# Interface mutations in a minibinder against bacterial ribonuclease P protein

The starting design is a 75-residue minibinder that lays its first helix and two loops against the protein component of bacterial ribonuclease P.

Target sequence: MPRRARLGRGTELTACWEEGRKLRTPSLDLAWRANQAGHPRLGIVVPRFQQTAVARNRLRRRLREVLRRGPLHTLPPVDLVVRAKRTAYAASFAVLRAELTEATARIA

Starting design: QREATPEEKEEFEDLMIEFKMTLADKGLEGGAGKAVTKALQEMFKTDPKEALRLLRRLLFVLDPDGYYLANDDDQ

In silico complex, binder last:
């Protein structure tokens, strides 16, 4: 995922979570708001949920890949935060892709 | 003043993001939530293990369905 498409961790990410519009899927919680950057900026939060560092990094990479392949190209200029639920660790790539595709279409 | 390990710094950064998000989910991101956030950040500067232990416990208290009690190692 390109560097400019990454939402900064800290204040910008948490402000999007606090102030943005919420969407929920079976595996994910999302928050979004319009931005002034002129392009999508994406933040991904993968809580540990007592999983290994390997499993956590794998899930983060899969979420980045799903977003990079589709939604990053179709979203309007919004900040979007994607937070994995516990169930996301057990979800297949196809399930995560379907959920994110559907959710981000509601933003577009 | 004891310096946190790279692993402790990474965990603290991640859990603080999750903590702030959890406070927002509960409508607690205002005054008292900000004060607790600041207190945890200051504690981390001098006692990283205790700051992490308290932060894990606070996450469990605020969202027990989302977080297991992380203090098994701190018994």
């Amino acid at each position: 995922m390109p560097r400019r498409a990454r939402l900064g961790r800290g204040t910008e990410l948490t402000a999007c979570w606090e102030e943005g519009r919420k969407l929920r899927t079976p595996s994910l919680d999302l928050a979004w708001r319009a931005n002034q950057a002129g392009h999508p900026r994406l933040g991904i939060v993968v809580p540990r949920f007592q999983q290994t560092a390997v499993a956590r990094n794998r899930l983060r990479r899969r979420l980045r890949e799903v977003l990079r392949r589709g939604p990053l190209h179709t979203l309007p200029p919004v900040d979007l935060v994607v937070r994995a639920k516990r169930t996301a660790y057990a979800a297949s790539f196809a399930v995560l892709r379907a959920e994110l595709t559907e959710a981000t279409a509601r933003i577009a | 003043q004891r310096e946190a390990t790279p692993e402790e710094k990474e965990e603290f950064e991640d859990l603080m993001i999750e903590f702030k998000m959890t406070l927002a989910d509960k409508g607690l991101e205002g005054g008292a939530g900000k004060a607790v956030t600041k207190a945890l950040q200051e504690m981390f500067k001098t006692d990283p293990k205790e700051a992490l232990r308290l932060l894990r416990r606070l996450l469990f208290v605020l969202d027990p369905d989302g977080y297991y009690l992380a203090n098994d190692d701190d018994q």

On helix 1, binder E13, D14 and D25 form salt bridges with target arginines, while binder M21 rests against target W17, V45 and R83. The loops reach target E18, Q50 and R86. All structures and outcomes here are computed, and none is confirmed by experiment. Each mutant alters the running best binder, initially the starting design.

Mutant 1. I17L and D25E change two helix 1 residues: I17 lies against target R9, and D25 bonds with target W17 and R83. With both in place, predicted binding is weaker than for the running best. No reliable pose emerges, and the two effects cannot be separated.

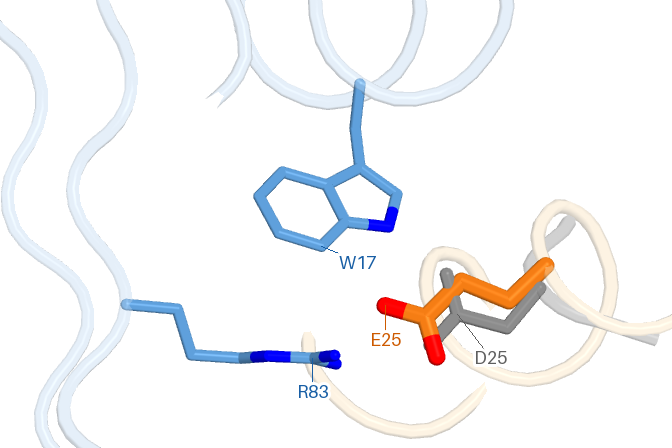
D25E is overlaid on the earlier pose, with the old side chain gray, the new one orange, and target W17 and R83 blue. Here and below, any dashes link polar atoms that lie close in one sampled model; the discussion ignores those that don't recur across predictions.

Mutant 2. A24S adds a hydroxyl to a helix 1 alanine that touches target E18. With it, the binder is predicted to bind far more tightly, and this mutant becomes the running best. S24 only grazes target W17 and E18, while binder Y67 gains contact with target F49. Serine may suit the charged neighbor better, but the local contacts do not explain so large a gain.

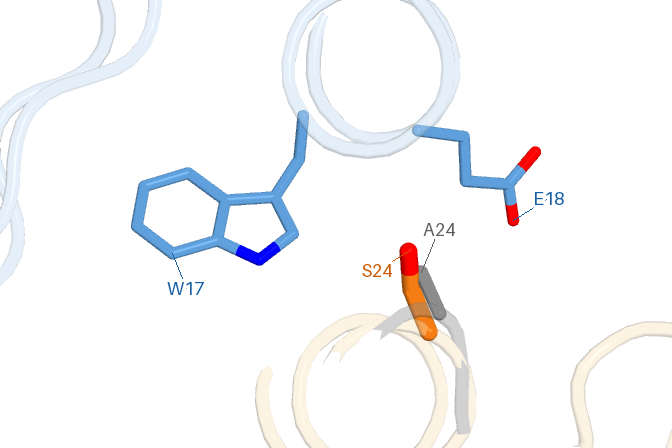
A24S is shown with target W17 and E18.

Mutant 3. I17Q puts a polar amide where isoleucine meets target R9. When it is applied, modelled binding weakens sharply. The binder cannot be placed with confidence, possibly because this site needs nonpolar packing.

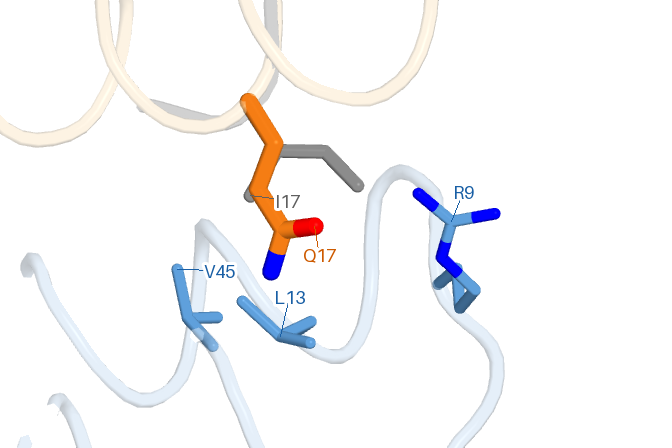
I17Q is overlaid on the earlier pose near target R9, L13 and V45.

Mutant 4. E13L and E18D alter helix 1, where E13 pairs with target R9 and binder E18 contacts target P47 and R56. With both, predicted affinity falls steeply. L13 touches target R9 without a salt bridge, and D18 switches its charge partner from target R56 to R83. Binder D65 and Y68 lose backbone hydrogen bonds, suggesting a shift that either mutation could cause.

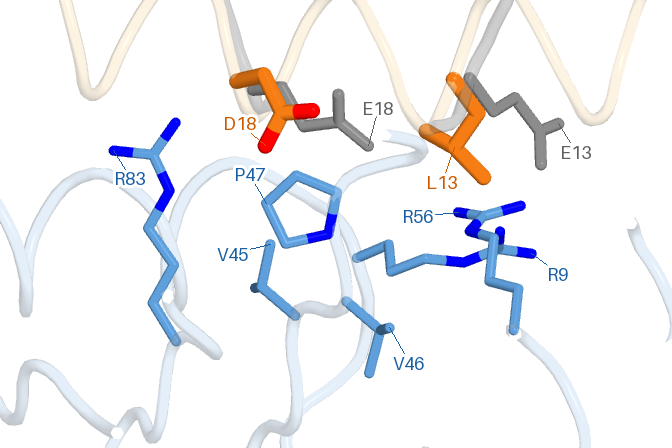
E13L and E18D are shown with target R9, P47, R56 and R83.

Mutant 5. D25E, now alone, lengthens the acid that hydrogen-bonds to target W17 and pairs with target R83. The prediction is a large decline from the running best. There is no dependable pose; since the charge is unchanged, the carboxylate's reach probably matters.

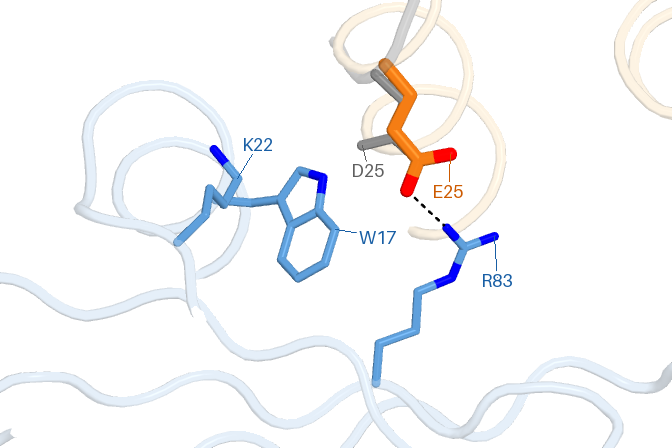
D25E is shown with target W17, K22 and R83.

Mutant 6. E18L replaces the binder glutamate that lies against target P47 and pairs with target R56. Relative to the running best, it lowers predicted affinity. L18 still meets target P47, and binder L69 reaches target R48, but the salt bridge goes, as does binder Y68's backbone bond to target Q50. Whether those losses cause the decline is unclear.

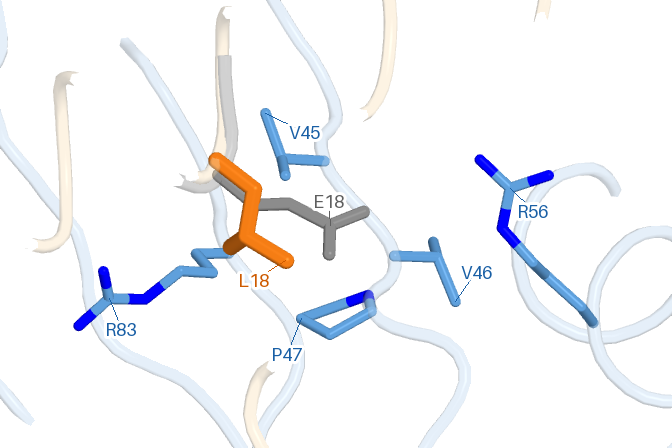
E18L is shown with target P47, R56 and R83.

Mutant 7. G66L adds a side chain to a loop glycine whose backbone bonds to target R86. With it in place, computed binding is weaker. L66 loses that bond and contacts target F49 in place of binder Y67, so leucine's bulk may rearrange the loop.

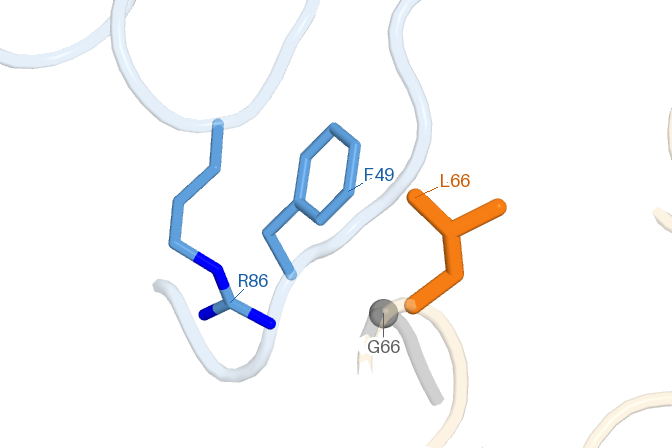
G66L is shown with target F49 and R86.

Mutant 8. I17F swaps the isoleucine beside target R9 for an aromatic residue. The binder is predicted to bind far less tightly. No trustworthy pose results, suggesting that hydrophobicity is insufficient without a fitting shape.

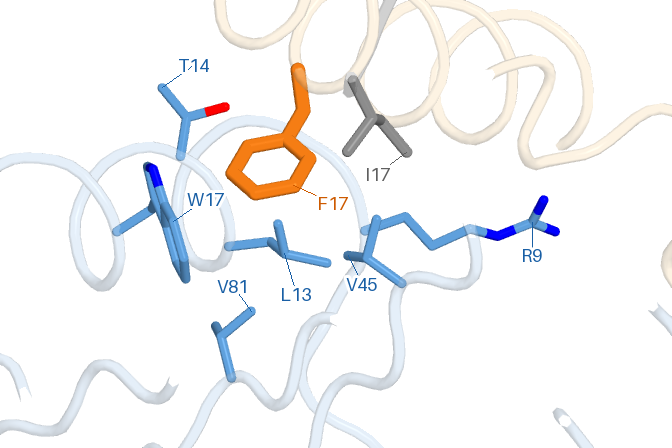
I17F is shown with target R9, L13, W17 and V45.

Mutant 9. D25P replaces the aspartate bonded to target W17 and R83. When it is applied, binding is expected to weaken greatly. The pose is uncertain; proline removes the carboxylate and may also distort helix 1.

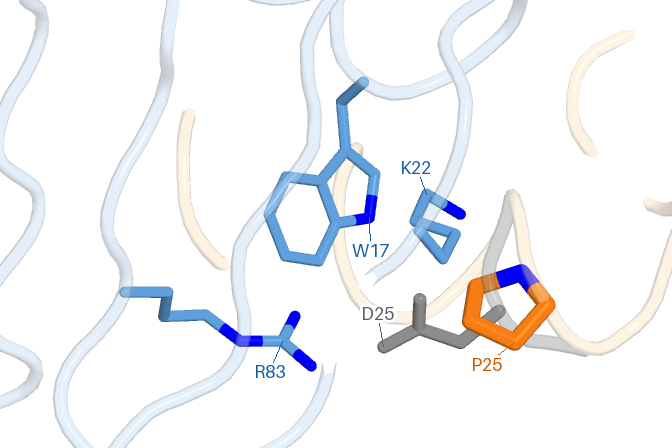
D25P is overlaid on the earlier pose near target W17, K22 and R83.

Mutant 10. E18I makes the binder's contact with target P47 and R56 nonpolar. Predicted affinity stays about where it was, and the mutation is not kept. I18 still touches target P47, while binder Y67 leaves target F49. The salt bridge and backbone bond lost with E18L disappear here too, so neither seems essential, and side-chain shape may explain the difference.

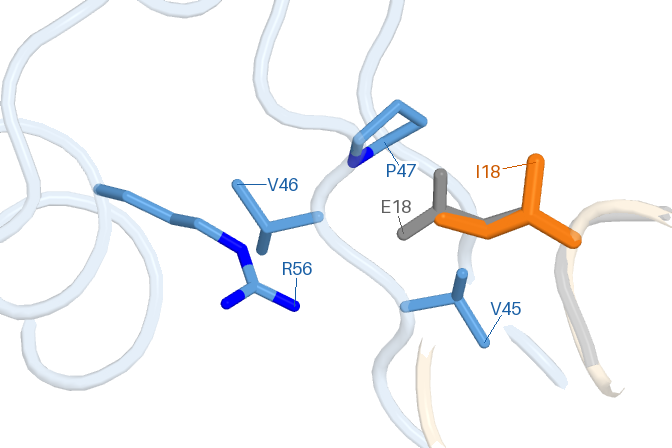
E18I is shown with target V45, P47 and R56.

Mutant 11. L69Y enlarges a loop residue that just brushes target Q50. Computed affinity shows a decline from the running best. Y69 finds no lasting partner, and binder Y67 leaves target F49. E18I tolerates that same loss, so the contacts offer no clear explanation.

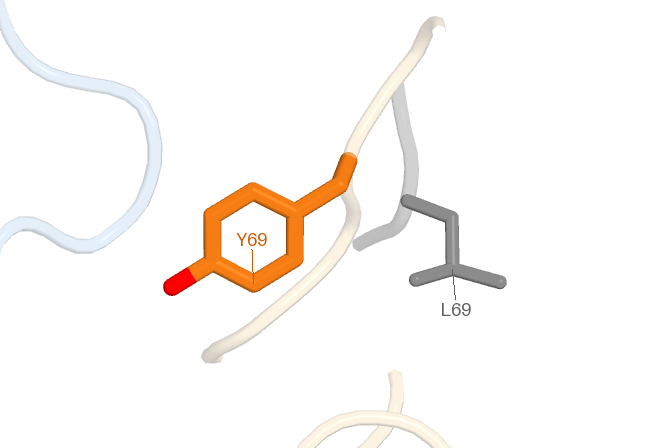
L69Y is shown with no target residue near enough to draw.

Mutant 12. I17Y and D65N change the isoleucine against target R9 and a loop aspartate with a backbone bond to target R86. Together they lower predicted affinity far below the running best. The placement is unreliable. The result resembles I17F, though D65N may contribute.

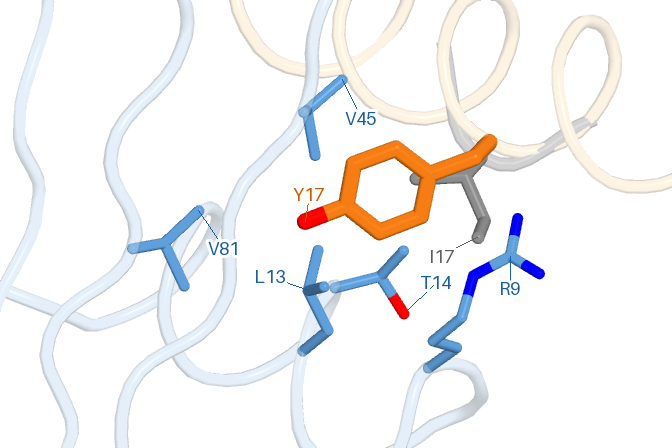
I17Y is overlaid on the earlier pose near target R9, L13 and V45.

Mutant 13. I17A trims the side chain touching target R9, and D25E extends the one bonded to target W17 and R83. With both in place, predicted binding is much weaker. No convincing pose is found. D25E alone has a similar outcome, leaving alanine's share unknown.

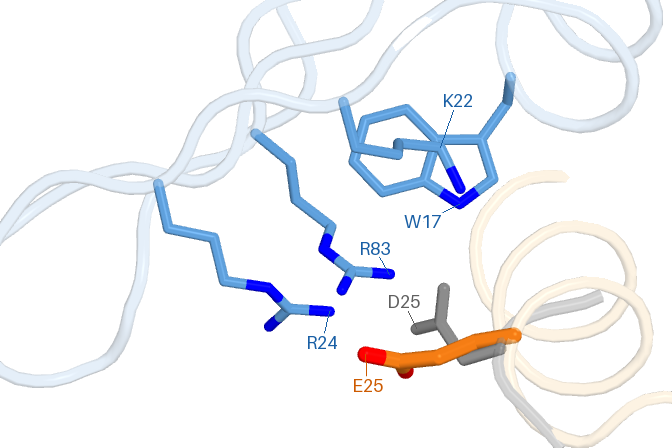
D25E is overlaid on the earlier pose near target W17, K22, R24 and R83.

Mutant 14. E29K reverses the charge of a loop residue next to target E18. The binder is predicted to bind about as tightly, and the running best stands. K29 keeps the contact, suggesting that charge matters little here.

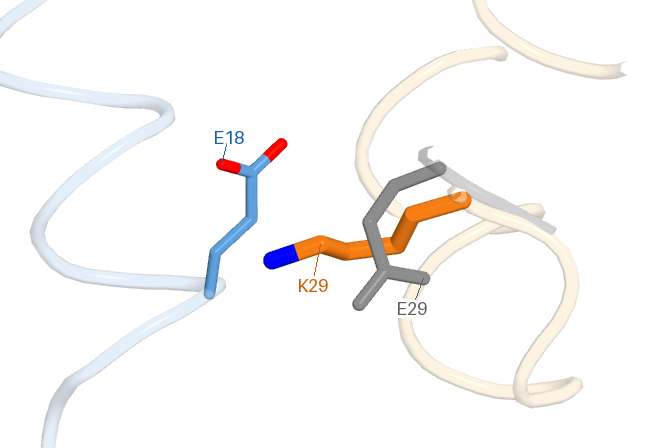
E29K is shown with target E18.

Mutant 15. E13K and I17A change two neighbors of target R9, one forming a salt bridge and the other packing against it. When both are applied, modelled binding weakens markedly. The pose is unresolved; charge repulsion and lost packing are both plausible causes.

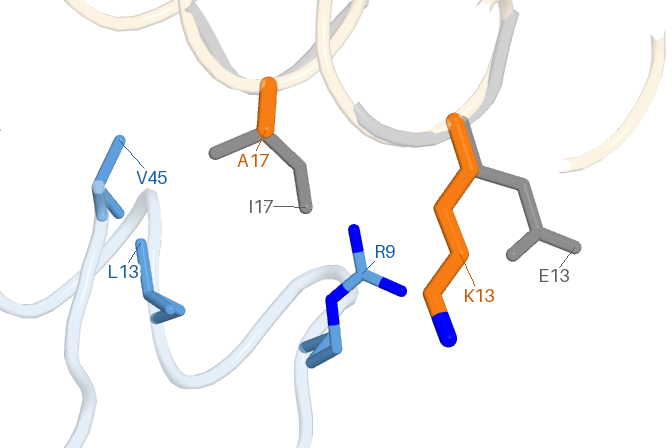
E13K and I17A are overlaid on the earlier pose near target R9, L13 and V45.

Mutant 16. E29N and G66N alter both loops, where E29 touches target E18 and G66 bonds to target R86. Predicted affinity rises, and both mutations join A24S in the running best. N29 barely reaches target E18. N66 keeps the backbone bond, adds another hydrogen bond to target R86 and meets target F49, while binder D14 gains a salt bridge to target R48. These additions may explain the gain, but neither mutation is tested alone.

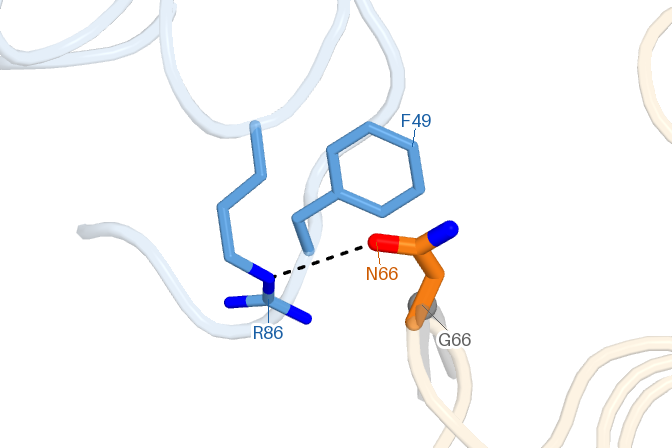
G66N is shown with target F49 and R86.

Mutant 17. D14I and K20N alter helix 1, where D14 pairs with target R9, R48 and R56, and K20 rests on target T14. The prediction is a steep decline from the running best. I14 only skims target R56 and R60, N20 hardly reaches target T14, and binder I17 moves from target R9 to G10 and L13. The lost salt bridges are a likely cause, though K20N may contribute.

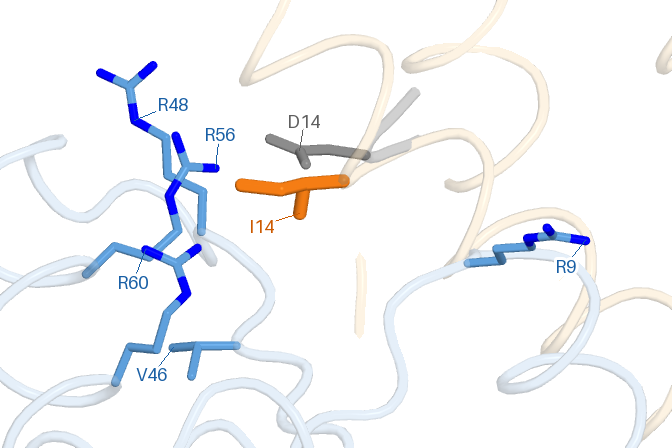
D14I is shown with target R9, R48, R56 and R60.

Mutant 18. D25L substitutes a similarly branched, nonpolar side chain for the acid bonded to target W17 and R83. Against the running best, it greatly lowers predicted affinity. L25 lies against target W17 but makes neither polar interaction. New hydrogen bonds elsewhere, including one from binder T22 to target R83, apparently cannot replace the carboxylate.

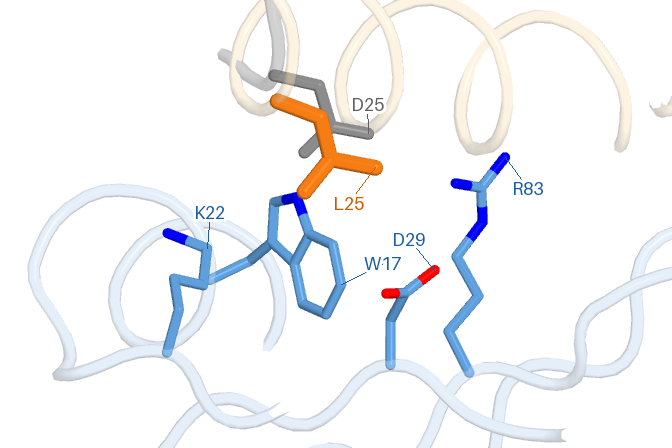
D25L is shown with target W17, K22 and R83.

Mutant 19. Y68Q replaces a loop tyrosine that meets target Q50 through packing and a backbone hydrogen bond. With it in place, predicted binding is stronger, and the mutation is kept. Q68 retains the bond and now rests against target R86. Binder N66 redirects a hydrogen bond to that arginine's backbone, and binder M21 gains contact with target L13 and a backbone bond to target W17. The slimmer side chain may let loop and helix settle more closely.

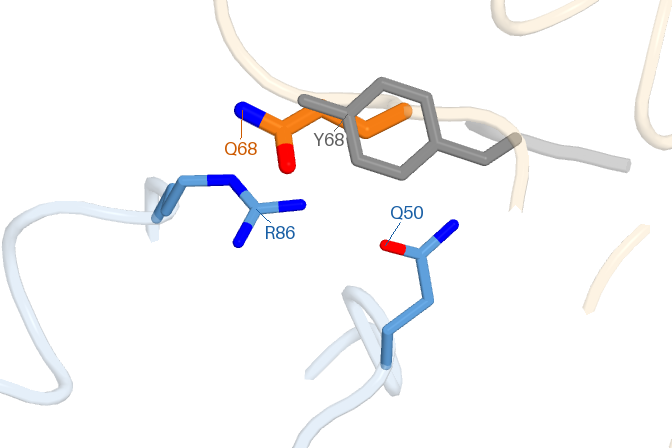
Y68Q is shown with target Q50 and R86.

The best design overall is mutant 19, carrying A24S, E29N, G66N and Y68Q. Its interface is modelled with confidence, and its predicted binding is far stronger than the starting design's.

Final design: QREATPEEKEEFEDLMIEFKMTLSDKGLNGGAGKAVTKALQEMFKTDPKEALRLLRRLLFVLDPDNYQLANDDDQ

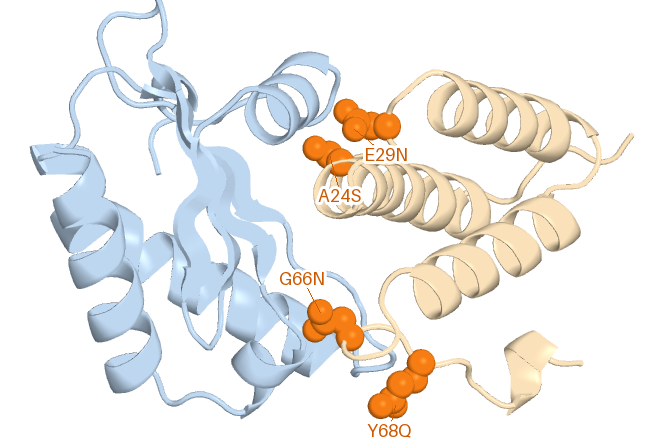
The final complex shows the target in pale blue and the binder in pale orange, with side chains changed from the start as orange spheres.

Against this arginine-rich target, the predictions favor a helix that combines well-placed acids with close nonpolar packing. Binder position 25 favors aspartate facing target W17 and R83; glutamate, leucine and proline all fare much worse. Binder position 17 favors isoleucine beside target R9 over a polar or aromatic residue. Binder D14, among target R9, R48 and R56, and binder E13 also seem worth keeping, although both are changed only in double mutants. Binder M21 packs against target L13, W17, V45 and R83 but is never varied.

Around this core, the predictions favor modest polar side chains on the binder: serine at 24, glutamine at 68 and, together with E29N, asparagine at 66 near target F49 and R86. Binder position 29 tolerates charge reversal, and position 18 accepts isoleucine more readily than leucine. In the loop, the predictions argue against leucine at 66 and tyrosine at 69.